Biochemist: What surface of the target does this nanobody cover?

Structural biologist: It covers the N-terminal strand, adjoining helices and a nearby loop of a RelE/ParE family toxin from an Actinomycetes type II toxin-antitoxin system. Nothing here is measured; structures and outcomes alike are computed predictions.

Biochemist: The target sequence is: MSLAFEFHPEADAEFDADVFWYEDREPGLGRRFRMQVGAAVDAVVQDPEAWAVWPGWDREPVVRSKGVHSFSYRVVYFAQDDVLTIVAVANTKRRPGYWRDRVGV

The starting nanobody is: QVQLQESGGGLVQPGGSLRLSCAASGFTSSKSSSSWVRQAPGEGREWVSTIIDIFESAYYADSVKGRFTIARDNVKNTLYLLMDSLKSDDTAVYYCARSNGYDPGNLYWGQGTQVTVSS

Numbering runs sequentially along each chain, not by an antibody scheme, and all mutations are in the binder. What about K to M at position 31?

Structural biologist: K31, in CDR1, lies against target F7 and D12 and forms salt bridges with D12 and D16. The mutant ranks far lower than the start, which remains the incumbent. No reliable pose emerges, probably because methionine cannot pair with those aspartates.

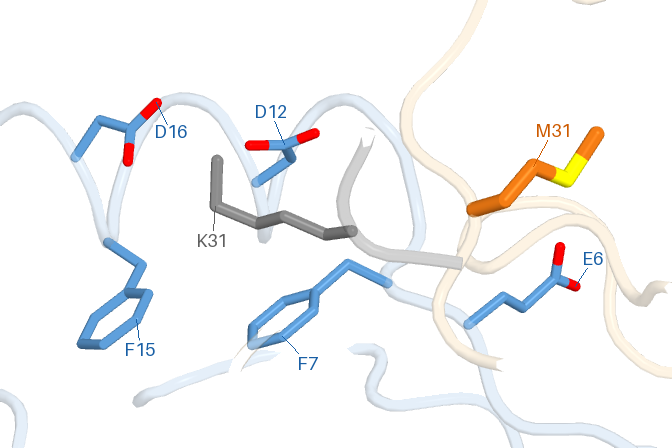
K to M at position 31, overlaid on the earlier pose, with the old side chain gray, the new orange, and target F7, D12 and D16 blue. In every panel, a dashed line is a polar contact in that particular model; some don't hold up in repeat predictions, and the text doesn't count them.

Biochemist: And I to Y at position 54?

Structural biologist: I54, in CDR2, hydrogen-bonds through its backbone to target R34. Predicted affinity rises sharply, making this the incumbent. Tyrosine keeps that bond and packs against target F15 and R34, which seems to outweigh a lost backbone bond from binder G105 to target E6.

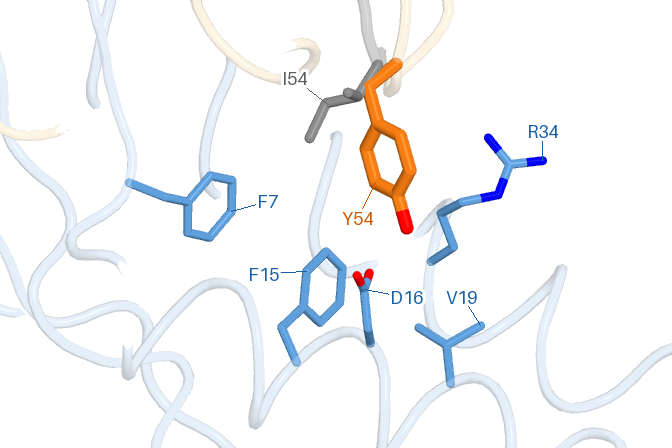
I to Y at position 54, beside target F15 and R34.

Biochemist: What does S to W at position 32 do?

Structural biologist: This CDR1 serine only grazes target F5. The mutation is predicted to weaken binding greatly and is dropped. The complex becomes uncertain; tryptophan may be too bulky here.

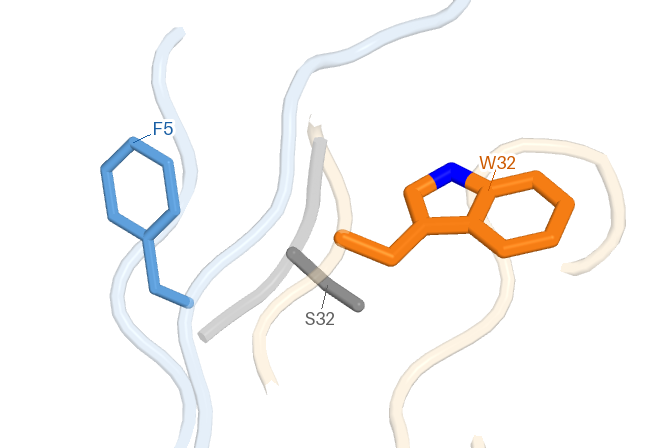
S to W at position 32, beside target F5.

Biochemist: How about Y to Q at position 54 with N to I at position 106?

Structural biologist: Y54 rests on target F15 and R34, while N106 in CDR3 skims target V83. The pair ranks far lower, so the incumbent stays. No dependable pose is found. Losing the ring could explain that, but either mutation may be responsible.

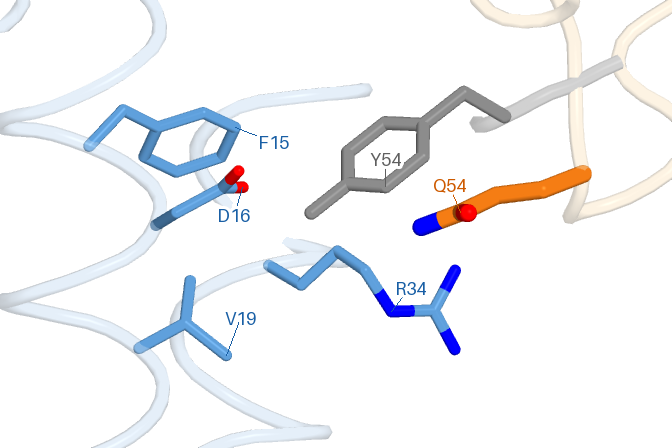
Y to Q at position 54, overlaid on the earlier pose near target F15 and R34.

Biochemist: And S to R at position 35 with F to M at position 55?

Structural biologist: S35 hydrogen-bonds to the backbone of target L3, and F55 nestles among target F5, F7, F15, V37, G38 and V41. This mutant is predicted to bind far more weakly and is discarded. Its placement is unclear: arginine may crowd the strand, or methionine may fill the hydrophobic pocket poorly.

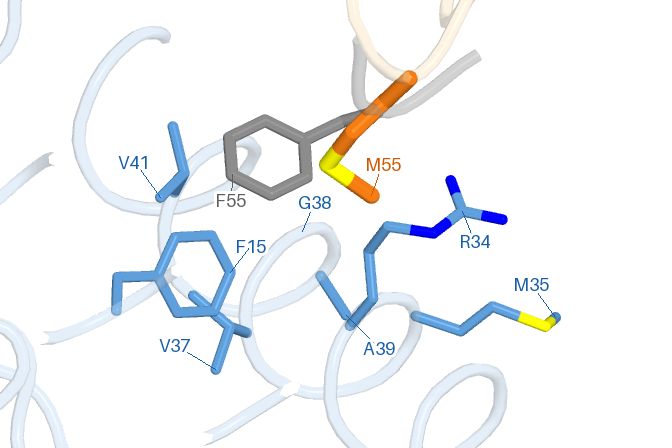
F to M at position 55, overlaid on the earlier pose near target F15, V37 and V41.

Biochemist: What happens with Y to D at position 59?

Structural biologist: Y59, in CDR2, contacts target M1, D42, V45 and Q46, hydrogen-bonding to D42. Predicted affinity falls steeply, so tyrosine stays. The mutant lacks a convincing pose, plausibly because aspartate removes the ring and brings negative charge near D42.

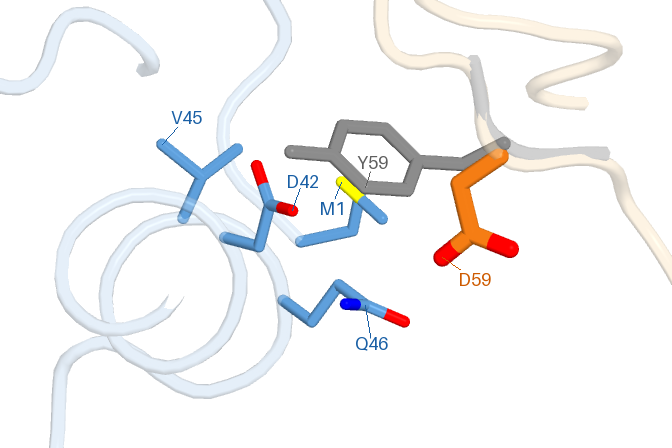
Y to D at position 59, overlaid on the earlier pose near target D42, V45 and Q46.

Biochemist: Take G to F at position 105 with N to I at position 106.

Structural biologist: Both CDR3 residues brush target V83, and G105 also skims Q80 and D81. The mutant ranks far below the incumbent and is set aside. It cannot be placed reliably. The loop may need glycine's flexibility, though I106 has not been tested alone.

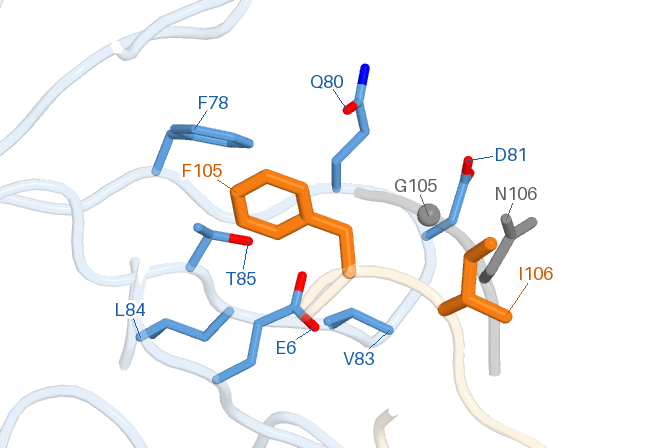
G to F at position 105 and N to I at position 106, overlaid on the earlier pose near target Q80, D81 and V83.

Biochemist: What about S to G at position 57 with S to I at position 99?

Structural biologist: S57 hardly reaches target D42; S99, in CDR3, meets target E6 and hydrogen-bonds to the backbone of F5. Together the mutations are predicted to weaken binding greatly, and neither is kept. The pose is unresolved; isoleucine might crowd the strand, or glycine loosen CDR2.

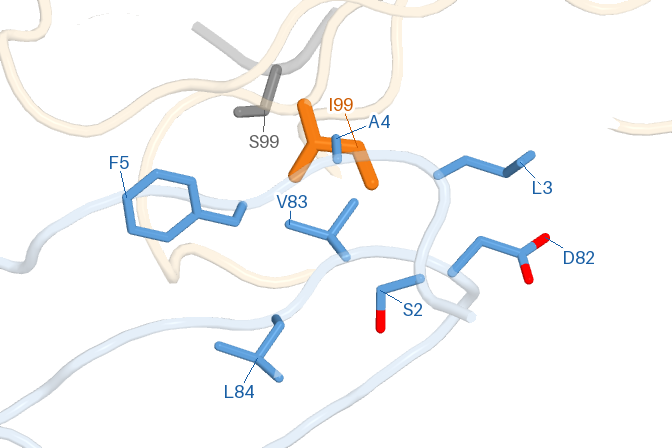
S to I at position 99, overlaid on the earlier pose near target A4 and F5.

Biochemist: And S to V at position 33?

Structural biologist: S33, in CDR1, lies against target F5 and bonds to its backbone through both main chain and side chain. Predicted affinity falls sharply, and the incumbent holds. No trustworthy complex results, perhaps because branched valine obstructs the close backbone pairing.

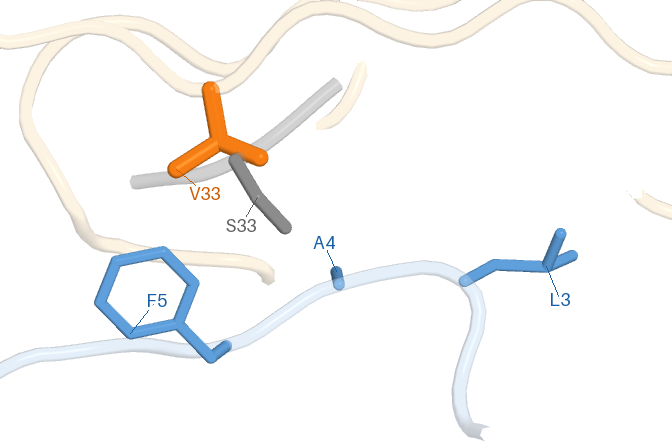
S to V at position 33, beside target L3, A4 and F5.

Biochemist: How does S to R at position 32 fare with S to A at position 57?

Structural biologist: These serines make only glancing contact with target F5 and D42, respectively. The mutant ranks far lower and is dropped. Its pose is uncertain. As with tryptophan, bulk at 32 may be the trouble, although alanine could contribute.

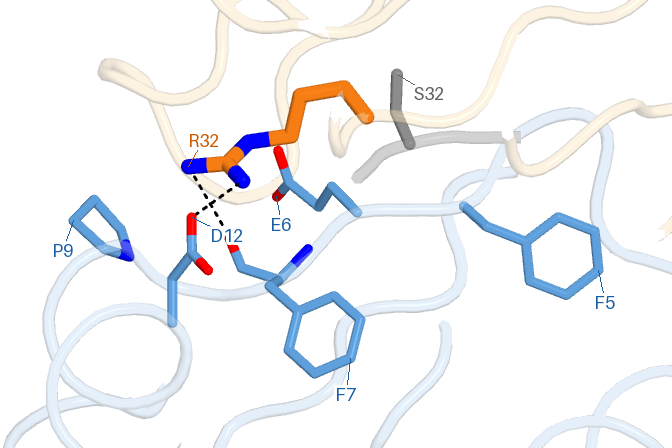
S to R at position 32, beside target F5, E6 and F7.

Biochemist: Consider S to A at position 99 with L to I at position 107.

Structural biologist: S99 touches target E6 and bonds to the F5 backbone; L107, also in CDR3, contacts target L3 and V83. This mutant is predicted to bind more tightly and becomes the incumbent. A99 loses the bond but still meets E6, I107 adds target A4 and D82, and binder G105 regains its bond to E6. A snugger CDR3 fit seems likely, though neither mutation can take sole credit.

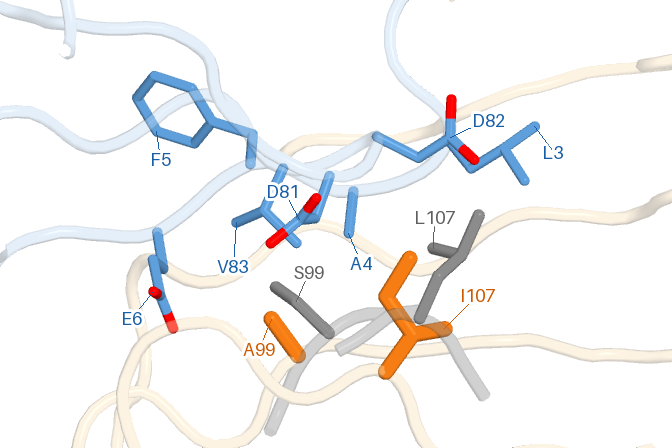
S to A at position 99 and L to I at position 107, beside target A4, E6, D82 and V83.

Biochemist: What about Y to D at position 102?

Structural biologist: In the incumbent, this CDR3 tyrosine has no persistent target contact. The mutant ranks higher and is carried forward. Aspartate has no lasting contact either, so the contacts do not explain the gain.

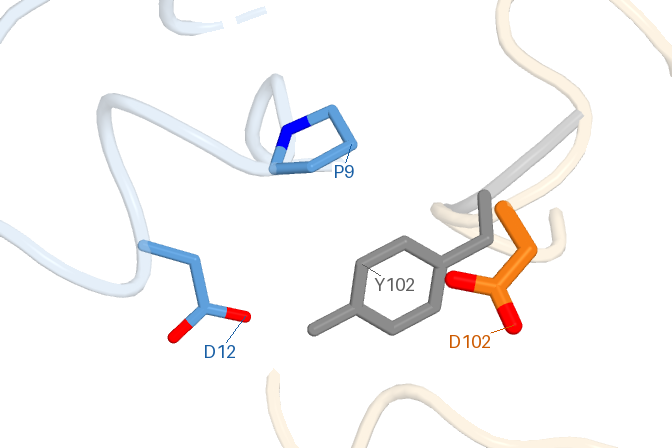
Y to D at position 102, with target P9 and D12.

Biochemist: And Y to V at position 54?

Structural biologist: Y54 still leans on target F15 and R34. With valine, predicted affinity falls a long way, so tyrosine is retained. V54 only brushes R34, which binder F55 now contacts, and binder R45 loses a salt bridge to target D82. Valine is probably too short to replace the ring, consistent with tyrosine outranking isoleucine.

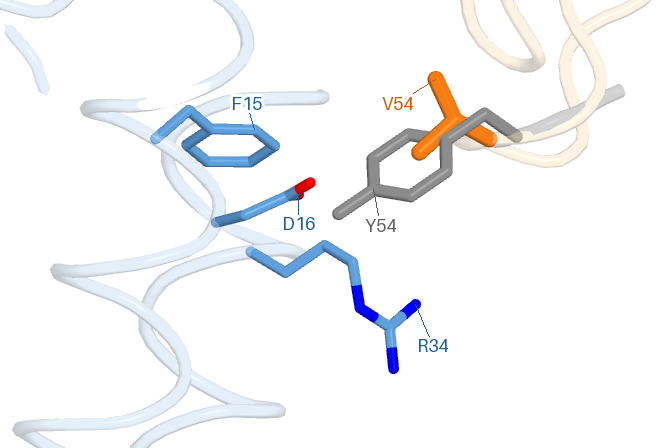
Y to V at position 54, beside target F15 and R34.

Biochemist: What comes of S to G at position 33 with P to S at position 104?

Structural biologist: S33 packs against and hydrogen-bonds to target F5, while P104 in CDR3 grazes target E6 and P9. The pair is predicted to strengthen binding and becomes the incumbent. G33 keeps only the backbone pairing, and S104 makes no stable contact. Binder G101 gains a backbone bond to target E6, and binder D103 settles against target H8 and P9. Meanwhile, binder F55, G105 and I107 lose their links to target F5, E6 and L3, respectively. Removing proline may let CDR3 resettle, or glycine may ease the strand pairing; their effects cannot be separated.

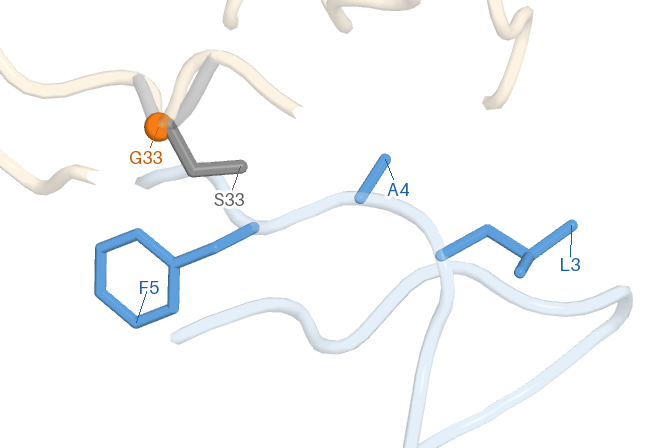
S to G at position 33, beside target L3, A4 and F5.

Biochemist: How about F to T at position 55?

Structural biologist: F55, in CDR2, sits among target F7, F15, V37, G38 and V41. The mutant is predicted to bind much more weakly and is not kept. Threonine touches only target G38 and D42, hydrogen-bonding to the latter. Binder Y54 picks up target F7 and G38, while binder Y59 loses its packing against D42. The new contacts apparently cannot replace a ring in that hydrophobic pocket.

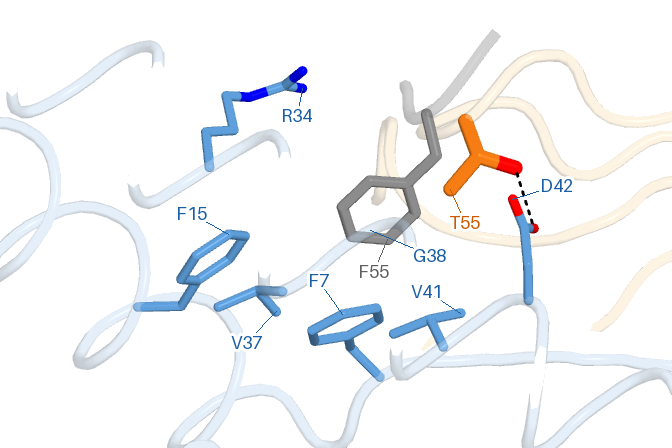
F to T at position 55, beside target F7, F15, G38 and D42.

Biochemist: And S to L at position 35 with Y to H at position 59?

Structural biologist: S35 bonds to the backbone of target L3; Y59 covers target M1, D42, V45 and Q46 and bonds to D42. This mutant ranks far lower, leaving the incumbent in place. No clear pose emerges. Leucine cannot make serine's bond and histidine is shorter than tyrosine, so either could be responsible.

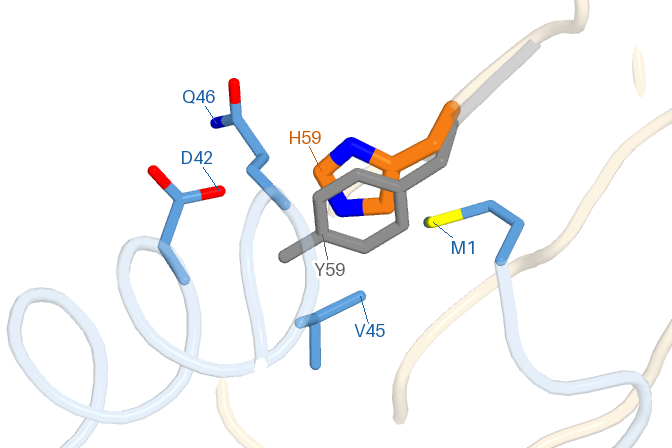
Y to H at position 59, overlaid on the earlier pose near target M1, D42 and V45.

Biochemist: Which design ranks highest overall?

Structural biologist: The one carrying G33, Y54, A99, D102, S104 and I107. It ranks far higher than the start and has a confidently predicted interface.

Its sequence is: QVQLQESGGGLVQPGGSLRLSCAASGFTSSKSGSSWVRQAPGEGREWVSTIIDYFESAYYADSVKGRFTIARDNVKNTLYLLMDSLKSDDTAVYYCARANGDDSGNIYWGQGTQVTVSS

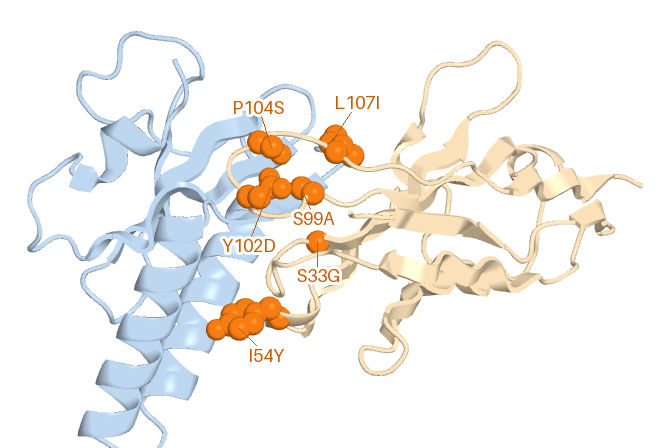
The final complex, with the target pale blue, the binder pale orange and side chains that differ from the start as orange spheres.

Biochemist: So what does this target want from a binder?

Structural biologist: The predictions favor aromatic residues in CDR2: Y54 against target F15 and R34, F55 in the hydrophobic pocket, and Y59 bonding to target D42. They also favor K31 opposite target D12 and D16. Along the target's strand, they favor small residues at binder positions 33, 35 and 99, with framework W47 and W109 covering target L3, and an aliphatic residue at 107 beside target V83.

They argue against removing those CDR2 rings, neutralizing position 31, or placing bulk at 32 or branching at 33. Larger side chains at 35, 99 and 105, and isoleucine at 106, also look unfavorable, though that evidence comes only from paired mutations.